Side-chain swaps in a minibinder against rat cyclin-dependent kinase 4 inhibitor B

The surface this binder covers on rat cyclin-dependent kinase 4 inhibitor B is a stretch of helices and loops where methionine and aromatic side chains lie among charged ones. The binder, 81 residues long, meets it with two helices and a loop. All structures and outcomes here come from computation, and none was measured in an experiment.

Target sequence: MLGGGSDAGLATAAARGQVETVRQLLEAGADPNAVNRFGRRPIQVMMMGSAQVAELLLLHGAEPNCADPATLTRPVHDAAREGFLDTLMVLHKAGARLDVCDAWGRLPVDLAEEQGHRDIARYLHAATGD

Starting binder sequence: MSESEKREKRLQKEWIRRLAEQVERLVKKYKTMPKEEFREDIKYLKLLFIKWLEAIGKDPVAKAFKFLLKILDKYERKVDQ

A model of the two together, with the target as the first chain:
């Protein structure tokens, strides 16, 4: 578990989907909004299939609405495109905006529809009053 | 390996499989999608994979990301010809 991960930070653990490691780092006081050496926060690089990682980060104060400087995607865009409804719901409950476009002018619902994620599209339409 | 670690590995494999499927769906549209749209979709996926590759560090899954990036690079060059 602790093997070659001497340089593993919270962002790296989140990207690897390591729920227990993420929990331990946060309980030890790691900042859920600290940027990694490439300037990205744990919630921006997390493995989107791990709703538990999202939940832990948000519980400890992660900002759910941070935008990638190159793509303007936010965590909800990633969850919608990749098809992870549980993670999307966790983000939304924590205050993530669903009505913001990425740099290509696409909403989270647009990304879900492009990838054929009907469950996510239904959730997003309902949540935005469509 | 603990049960938690086994679950994490299964989720990671599923995640990689979904990313590979996204690449496959896109490259299958190489001849049917407008060139500009295809190029932008390639760029978008490359930016996503690079951010994850940078974050994941030294991990066996990095080989999968590098492989998918090579596929995207190949099709980007093909559309520019």

Each mutant is made from the incumbent, the best design so far, and compared with it. Swaps always refer to the binder.

1. What does E8Y/W15F do in the first helix? It is predicted to destabilize the complex greatly. Binder Tyr8 hydrogen-bonds to target Gln18, where Glu8 bonds to the backbone of target Val19. Binder Phe15 still meets target Met47 but lacks the tryptophan's contact with Phe84 and its hydrogen bond to Glu82, having no donor on its ring. Either swap could be responsible.

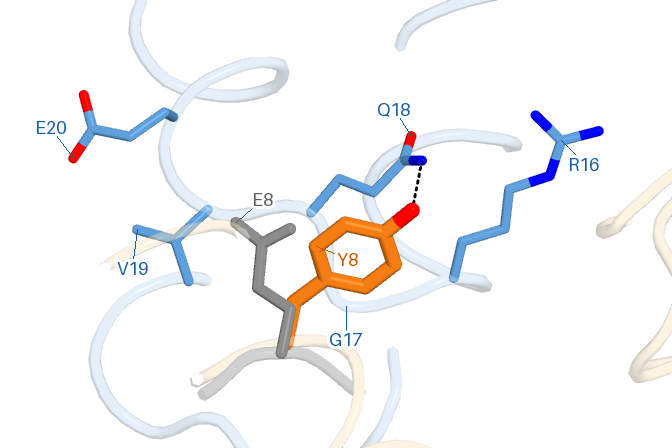
E8Y is shown with the old side chain gray, the new one orange, and target residues including Gln18 and Val19 blue. Only one of the repeated predictions is pictured each time, with dashes for its possible hydrogen bonds; the text counts only contacts that most of the models share.

2. How does W15Y fare alone? Strong destabilization is predicted. Like tryptophan, binder Tyr15 lies against target Met47 and Phe84 and hydrogen-bonds to Glu82, so local contacts do not explain the drop. Binder Glu8 loses its hold on target Gly17, Gln18 and Val19, which may signal a shifted helix.

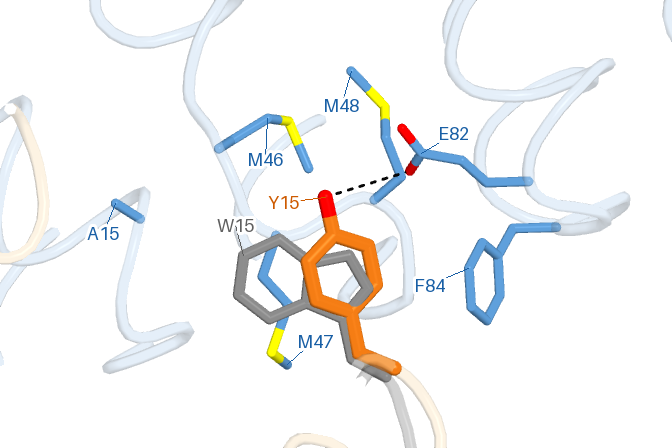
W15Y is shown with target Met47, Glu82 and Phe84.

3. What follows from A55V in the second helix? Predicted stability is about the same. Binder Val55 keeps alanine's backbone hydrogen bond to target Thr12 and its contact with Val45, so the extra bulk seems to fit without adding much.

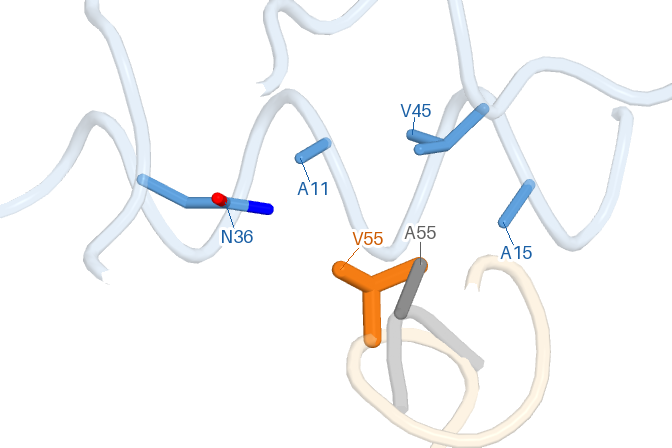
A55V appears beside target Ala15, Asn36 and Val45.

4. How does the complex respond to I56D? The swap is predicted to destabilize it severely. At the end of the second helix, binder Asp56 keeps the backbone hydrogen bond to target Arg16 and even adds a salt bridge. However, binder Glu40 and Tyr44 lose target Trp104, and binder Glu37 and Asp41 approach the like-charged target Glu114. Replacing a hydrophobic side chain with a charge may disturb how the helix sits.

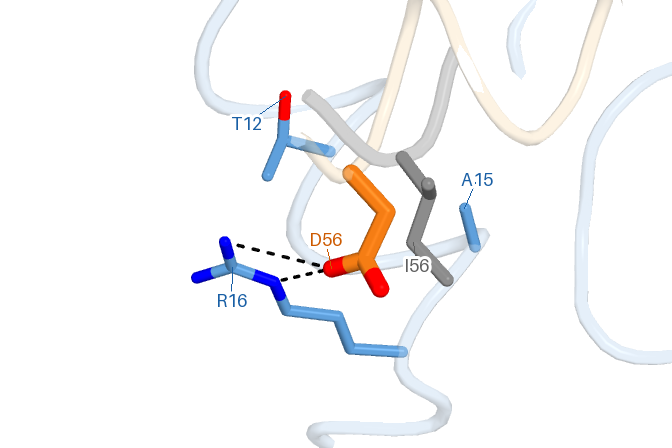
I56D is drawn with target Thr12, Ala15 and Arg16.

5. Does R18K in the first helix make a difference? It is predicted to destabilize the complex. Binder Arg18 hydrogen-bonds to the backbone of target Glu82 and Gly83 while resting against Phe84. Lysine loses the Glu82 bond, plausibly because its amine cannot span neighboring carbonyls as arginine's broad tip can.

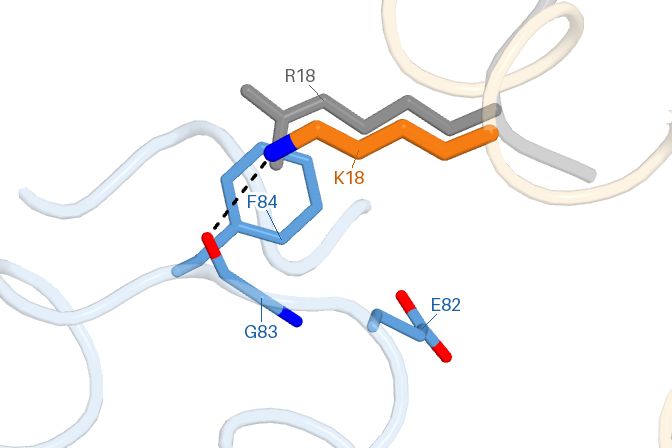
R18K is shown with target Glu82, Gly83 and Phe84.

6. What about K51Q in the second helix? The model predicts a less stable complex. Binder Lys51 forms a salt bridge with target Asp78 and a hydrogen bond to the Gln44 backbone. Glutamine gives up both and bonds to target Arg40 instead, suggesting that this site prefers a positive charge.

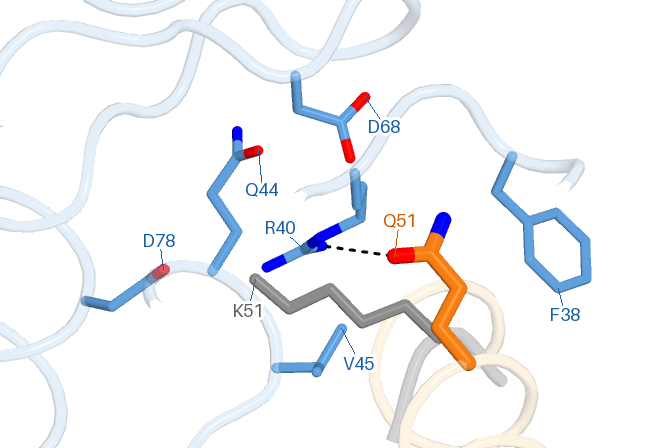
K51Q appears among target Arg40, Gln44 and Asp78.

7. What comes of L19Q in the first helix? It is predicted to stabilize the complex slightly, and this mutant becomes the incumbent. Binder Leu19 has no lasting contact with the target, whereas Gln19 lies against target Glu82 and hydrogen-bonds to it. An amide can donate to a carboxylate as leucine cannot, which probably explains the gain. Binder Tyr44 also picks up a bond to target Asp102.

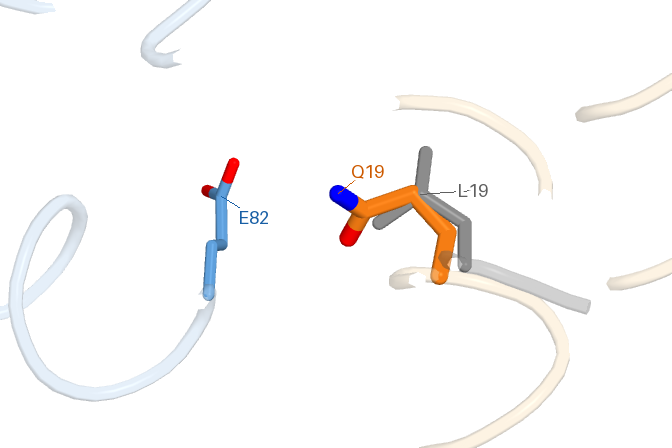
L19Q is drawn beside target Glu82.

8. Where does Y44I/D59K lead? The pair is predicted to destabilize the complex sharply. In the second helix, binder Tyr44 reaches across target Thr71, Thr73, Arg81, Asp102, Trp104, Arg106 and Leu111, while isoleucine retains only Trp104. In the loop, binder Lys59 replaces a salt bridge to target Arg16 with a like charge. Both changes look costly, but their shares cannot be separated.

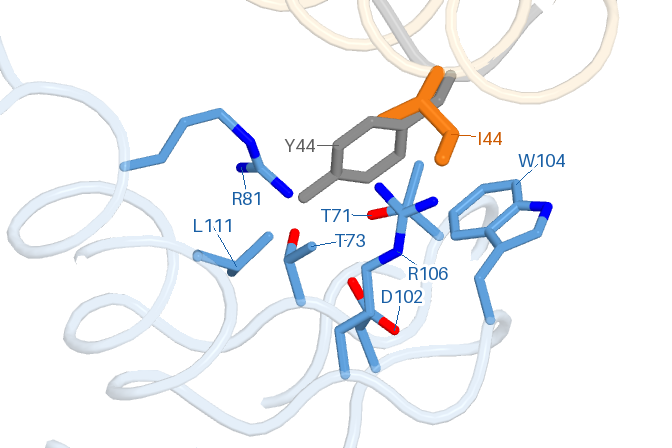
Y44I is shown with target Thr71, Arg81, Asp102 and Trp104.

9. What happens with L11E/E54V, a swap in each helix? The computed stability hardly moves. Binder Leu11 only grazes target Met47 and Gly49, and Glu11 finds a hydrogen bond to target Ser50. Binder Val54 stays against target Phe38 but forfeits glutamate's salt bridge to Arg40. The changes may cancel, or both may be minor.

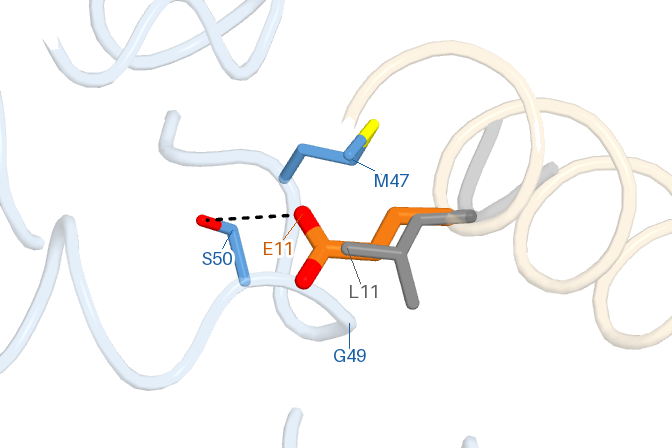
L11E appears with target Met47, Gly49 and Ser50.

10. How does Y44K compare with the incumbent? A slight stabilization is predicted, and the swap is carried forward with L19Q. Binder Lys44 gives up most of tyrosine's broad footprint but stays against target Trp104 and forms a salt bridge with Asp102. Pairing charges appears to make up for the lost ring, an option isoleucine lacks.

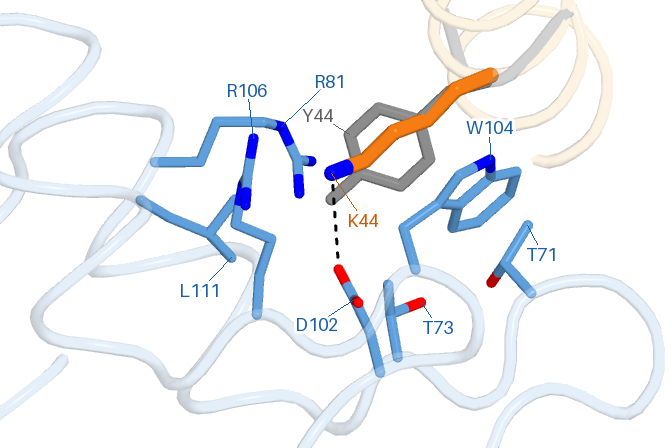
Y44K is drawn with target Arg81, Asp102 and Trp104.

11. What does W15Y do in this newer background? It leaves predicted stability essentially unchanged. Binder Tyr15 touches target Met47, Glu82 and Phe84, though without tryptophan's hydrogen bond to Glu82. The same swap is very costly in the starting design, and the contacts do not explain the difference. The incumbent keeps tryptophan.

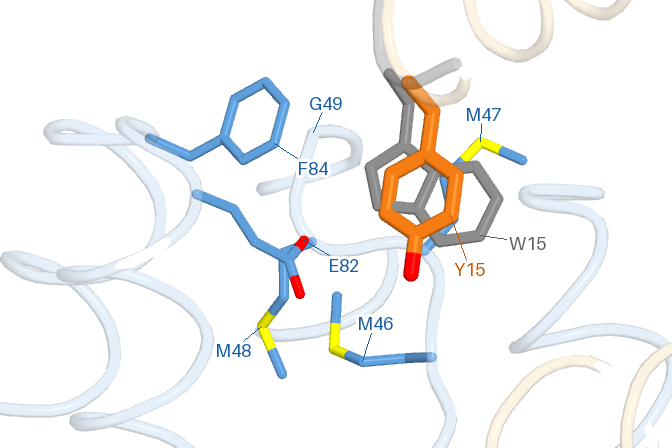
W15Y appears among target Met47, Gly49, Glu82 and Phe84.

12. Does R25K/I56L shift the balance? The complex is predicted to be about as stable as before. In the first helix, binder Lys25 preserves arginine's hydrogen bond to the backbone of target Gln115. Binder Leu56 loses the backbone bond to target Arg16 but nestles against Ala15 and Arg16. Set beside I56D, this suggests that hydrophobic character matters more here than exact shape.

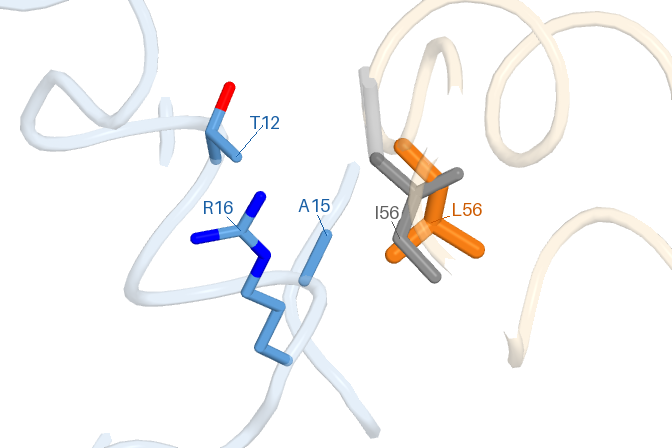
I56L is shown beside target Thr12, Ala15 and Arg16.

13. What is the effect of K51R? No real change in stability is predicted. Binder Arg51 keeps the salt bridge to target Asp78 and the bond to the Gln44 backbone. It adds a hydrogen bond to target Thr73 but also nears the positive Arg81. Together with K51Q, this points to charge as the useful feature.

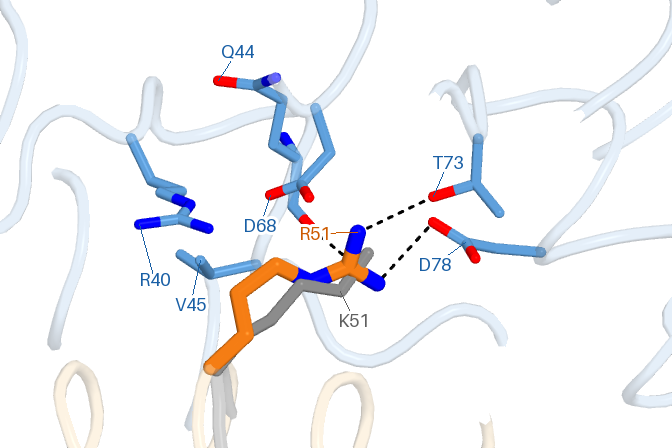
K51R is drawn with target Gln44, Thr73 and Asp78.

14. How does R18K/K58P turn out? In predicted stability, it is level with the incumbent. Binder Lys18 still touches target Phe84 but makes none of arginine's bonds to the Glu82 and Gly83 backbone. In the loop, binder Pro58 keeps the hydrogen bond to target Arg16, which uses the binder's main chain. The contacts do not show why the lost bonds go unpenalized.

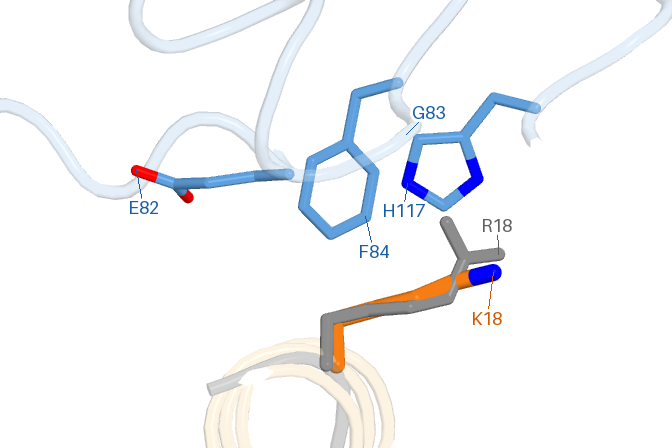
R18K appears with target Glu82, Gly83, Phe84 and His117.

15. And R18K/D59G? This pair is predicted neither to stabilize nor to destabilize the complex appreciably. Binder Lys18 again retains only target Phe84, and binder Gly59 drops aspartate's salt bridge to target Arg16. That bridge seems dispensable in this mutant, although the contacts leave the even result unexplained.

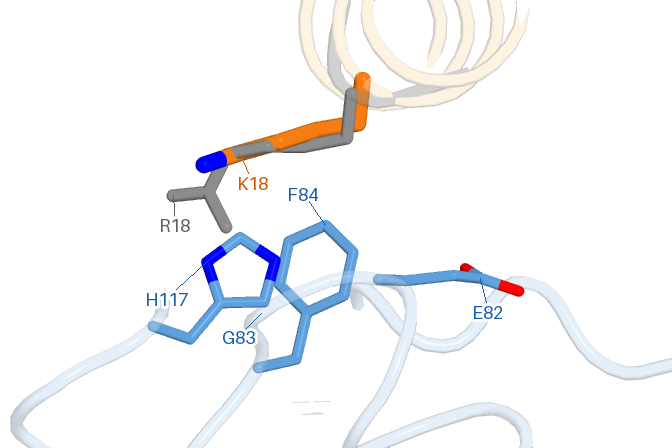
R18K is drawn beside target Glu82, Gly83 and Phe84.

16. What does R18K do by itself in the current incumbent? The prediction is that it probably destabilizes the complex. Binder Lys18 loses the bonds to the backbone of target Glu82 and Gly83, and binder Arg25 loses its bond to target Gln115. Both tests of the lone swap lean toward arginine, though the paired mutants suggest that the preference depends on context.

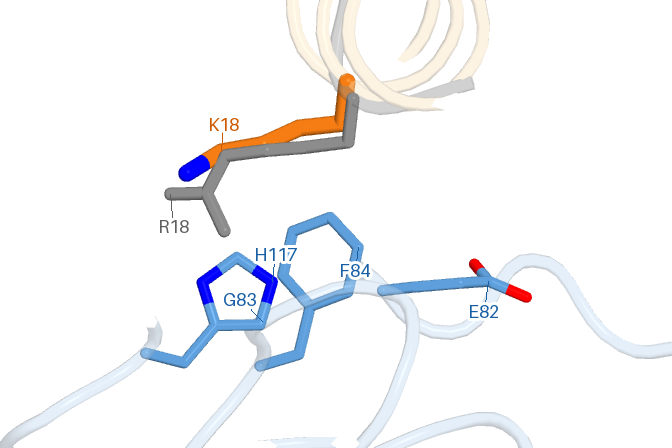
R18K is shown near target Gly83, Phe84 and His117.

17. What results from W52M/E54M in the second helix? The pair is predicted to stabilize the complex, and both swaps join the incumbent. Binder Trp52 touches target Ala15 and bonds to its backbone, whereas Met52 merely brushes target Glu82. Binder Met54 stays against target Phe38 without the salt bridge to Arg40. Flexible, nonpolar methionine may suit that ring or let the helix settle, but no added contact accounts for the gain, and neither swap can be credited alone.

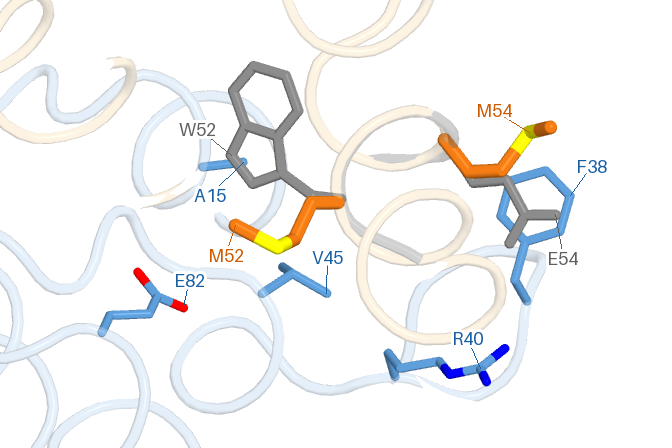
W52M/E54M is shown with target Ala15, Phe38, Arg40 and Glu82.

18. Does K58D, a charge reversal in the loop, matter? Modelled stability stays about where it was. Like lysine and proline, binder Asp58 bonds to target Arg16 through its backbone, which probably explains why the side chain counts for little.

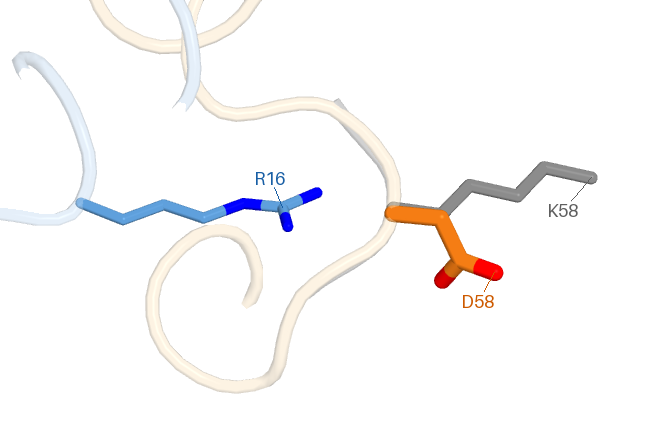
K58D appears beside target Arg16.

19. What does R18M/R25A bring to the first helix? A large destabilization is predicted. Binder Met18 touches target Glu82 and Phe84 but cannot donate arginine's hydrogen bonds to the target backbone. Binder Ala25 is too short to keep the bond to target Gln115. Losing these polar anchors together is a plausible cause, with the weight of each unknown.

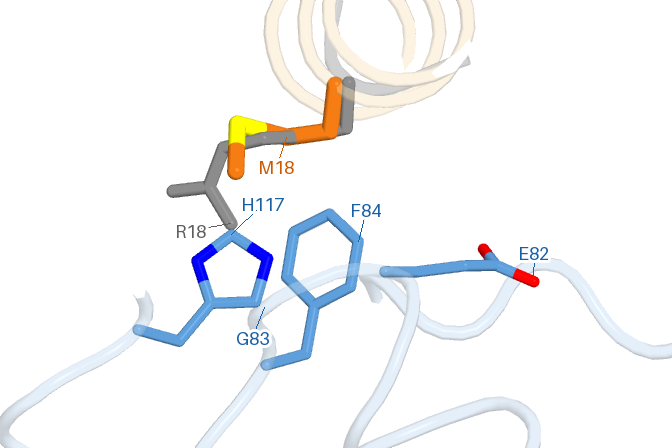
R18M is drawn with target Glu82, Gly83 and Phe84.

The best design overall is mutant 17, which carries L19Q/Y44K/W52M/E54M. It is predicted to form a far more stable complex than the starting binder, and its interface is modelled with confidence.

Final binder sequence: MSESEKREKRLQKEWIRRQAEQVERLVKKYKTMPKEEFREDIKKLKLLFIKMLMAIGKDPVAKAFKFLLKILDKYERKVDQ

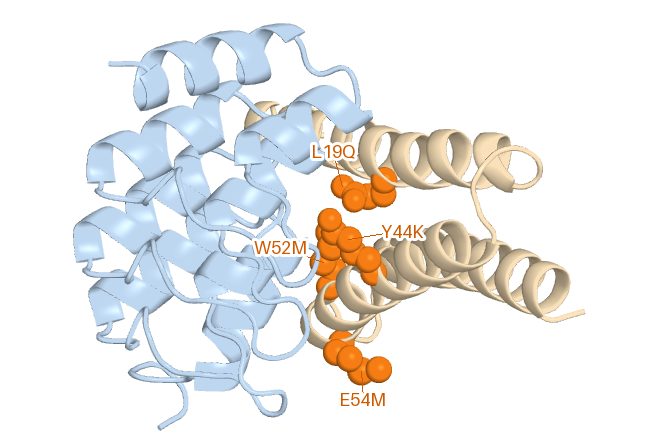
The whole final complex is shown with the target pale blue, the binder pale orange and the side chains that differ from the start as orange spheres.

On the binder's first helix, the predictions favor tryptophan at position 15, against target Met47 and Phe84, followed by hydrogen-bonding side chains. These are arginine at 18 for the backbone of target Glu82 and Gly83, glutamine at 19 for target Glu82, and arginine or lysine at 25 for target Gln115.

On the second helix, they favor lysine at 44 beside target Asp102 and Trp104, a positive charge at 51 for target Asp78, methionines at 52 and 54 as a pair, alanine or valine at 55, and a hydrophobic residue at 56. Loop position 58 contributes through its backbone and accepts varied side chains.

The predictions argue against aspartate at 56, glutamine at 51, and the combinations E8Y/W15F, Y44I/D59K and R18M/R25A. Tyrosine at 15 and lysine at 18 are risky despite looking conservative, since each is tolerated in some backgrounds and costly in others.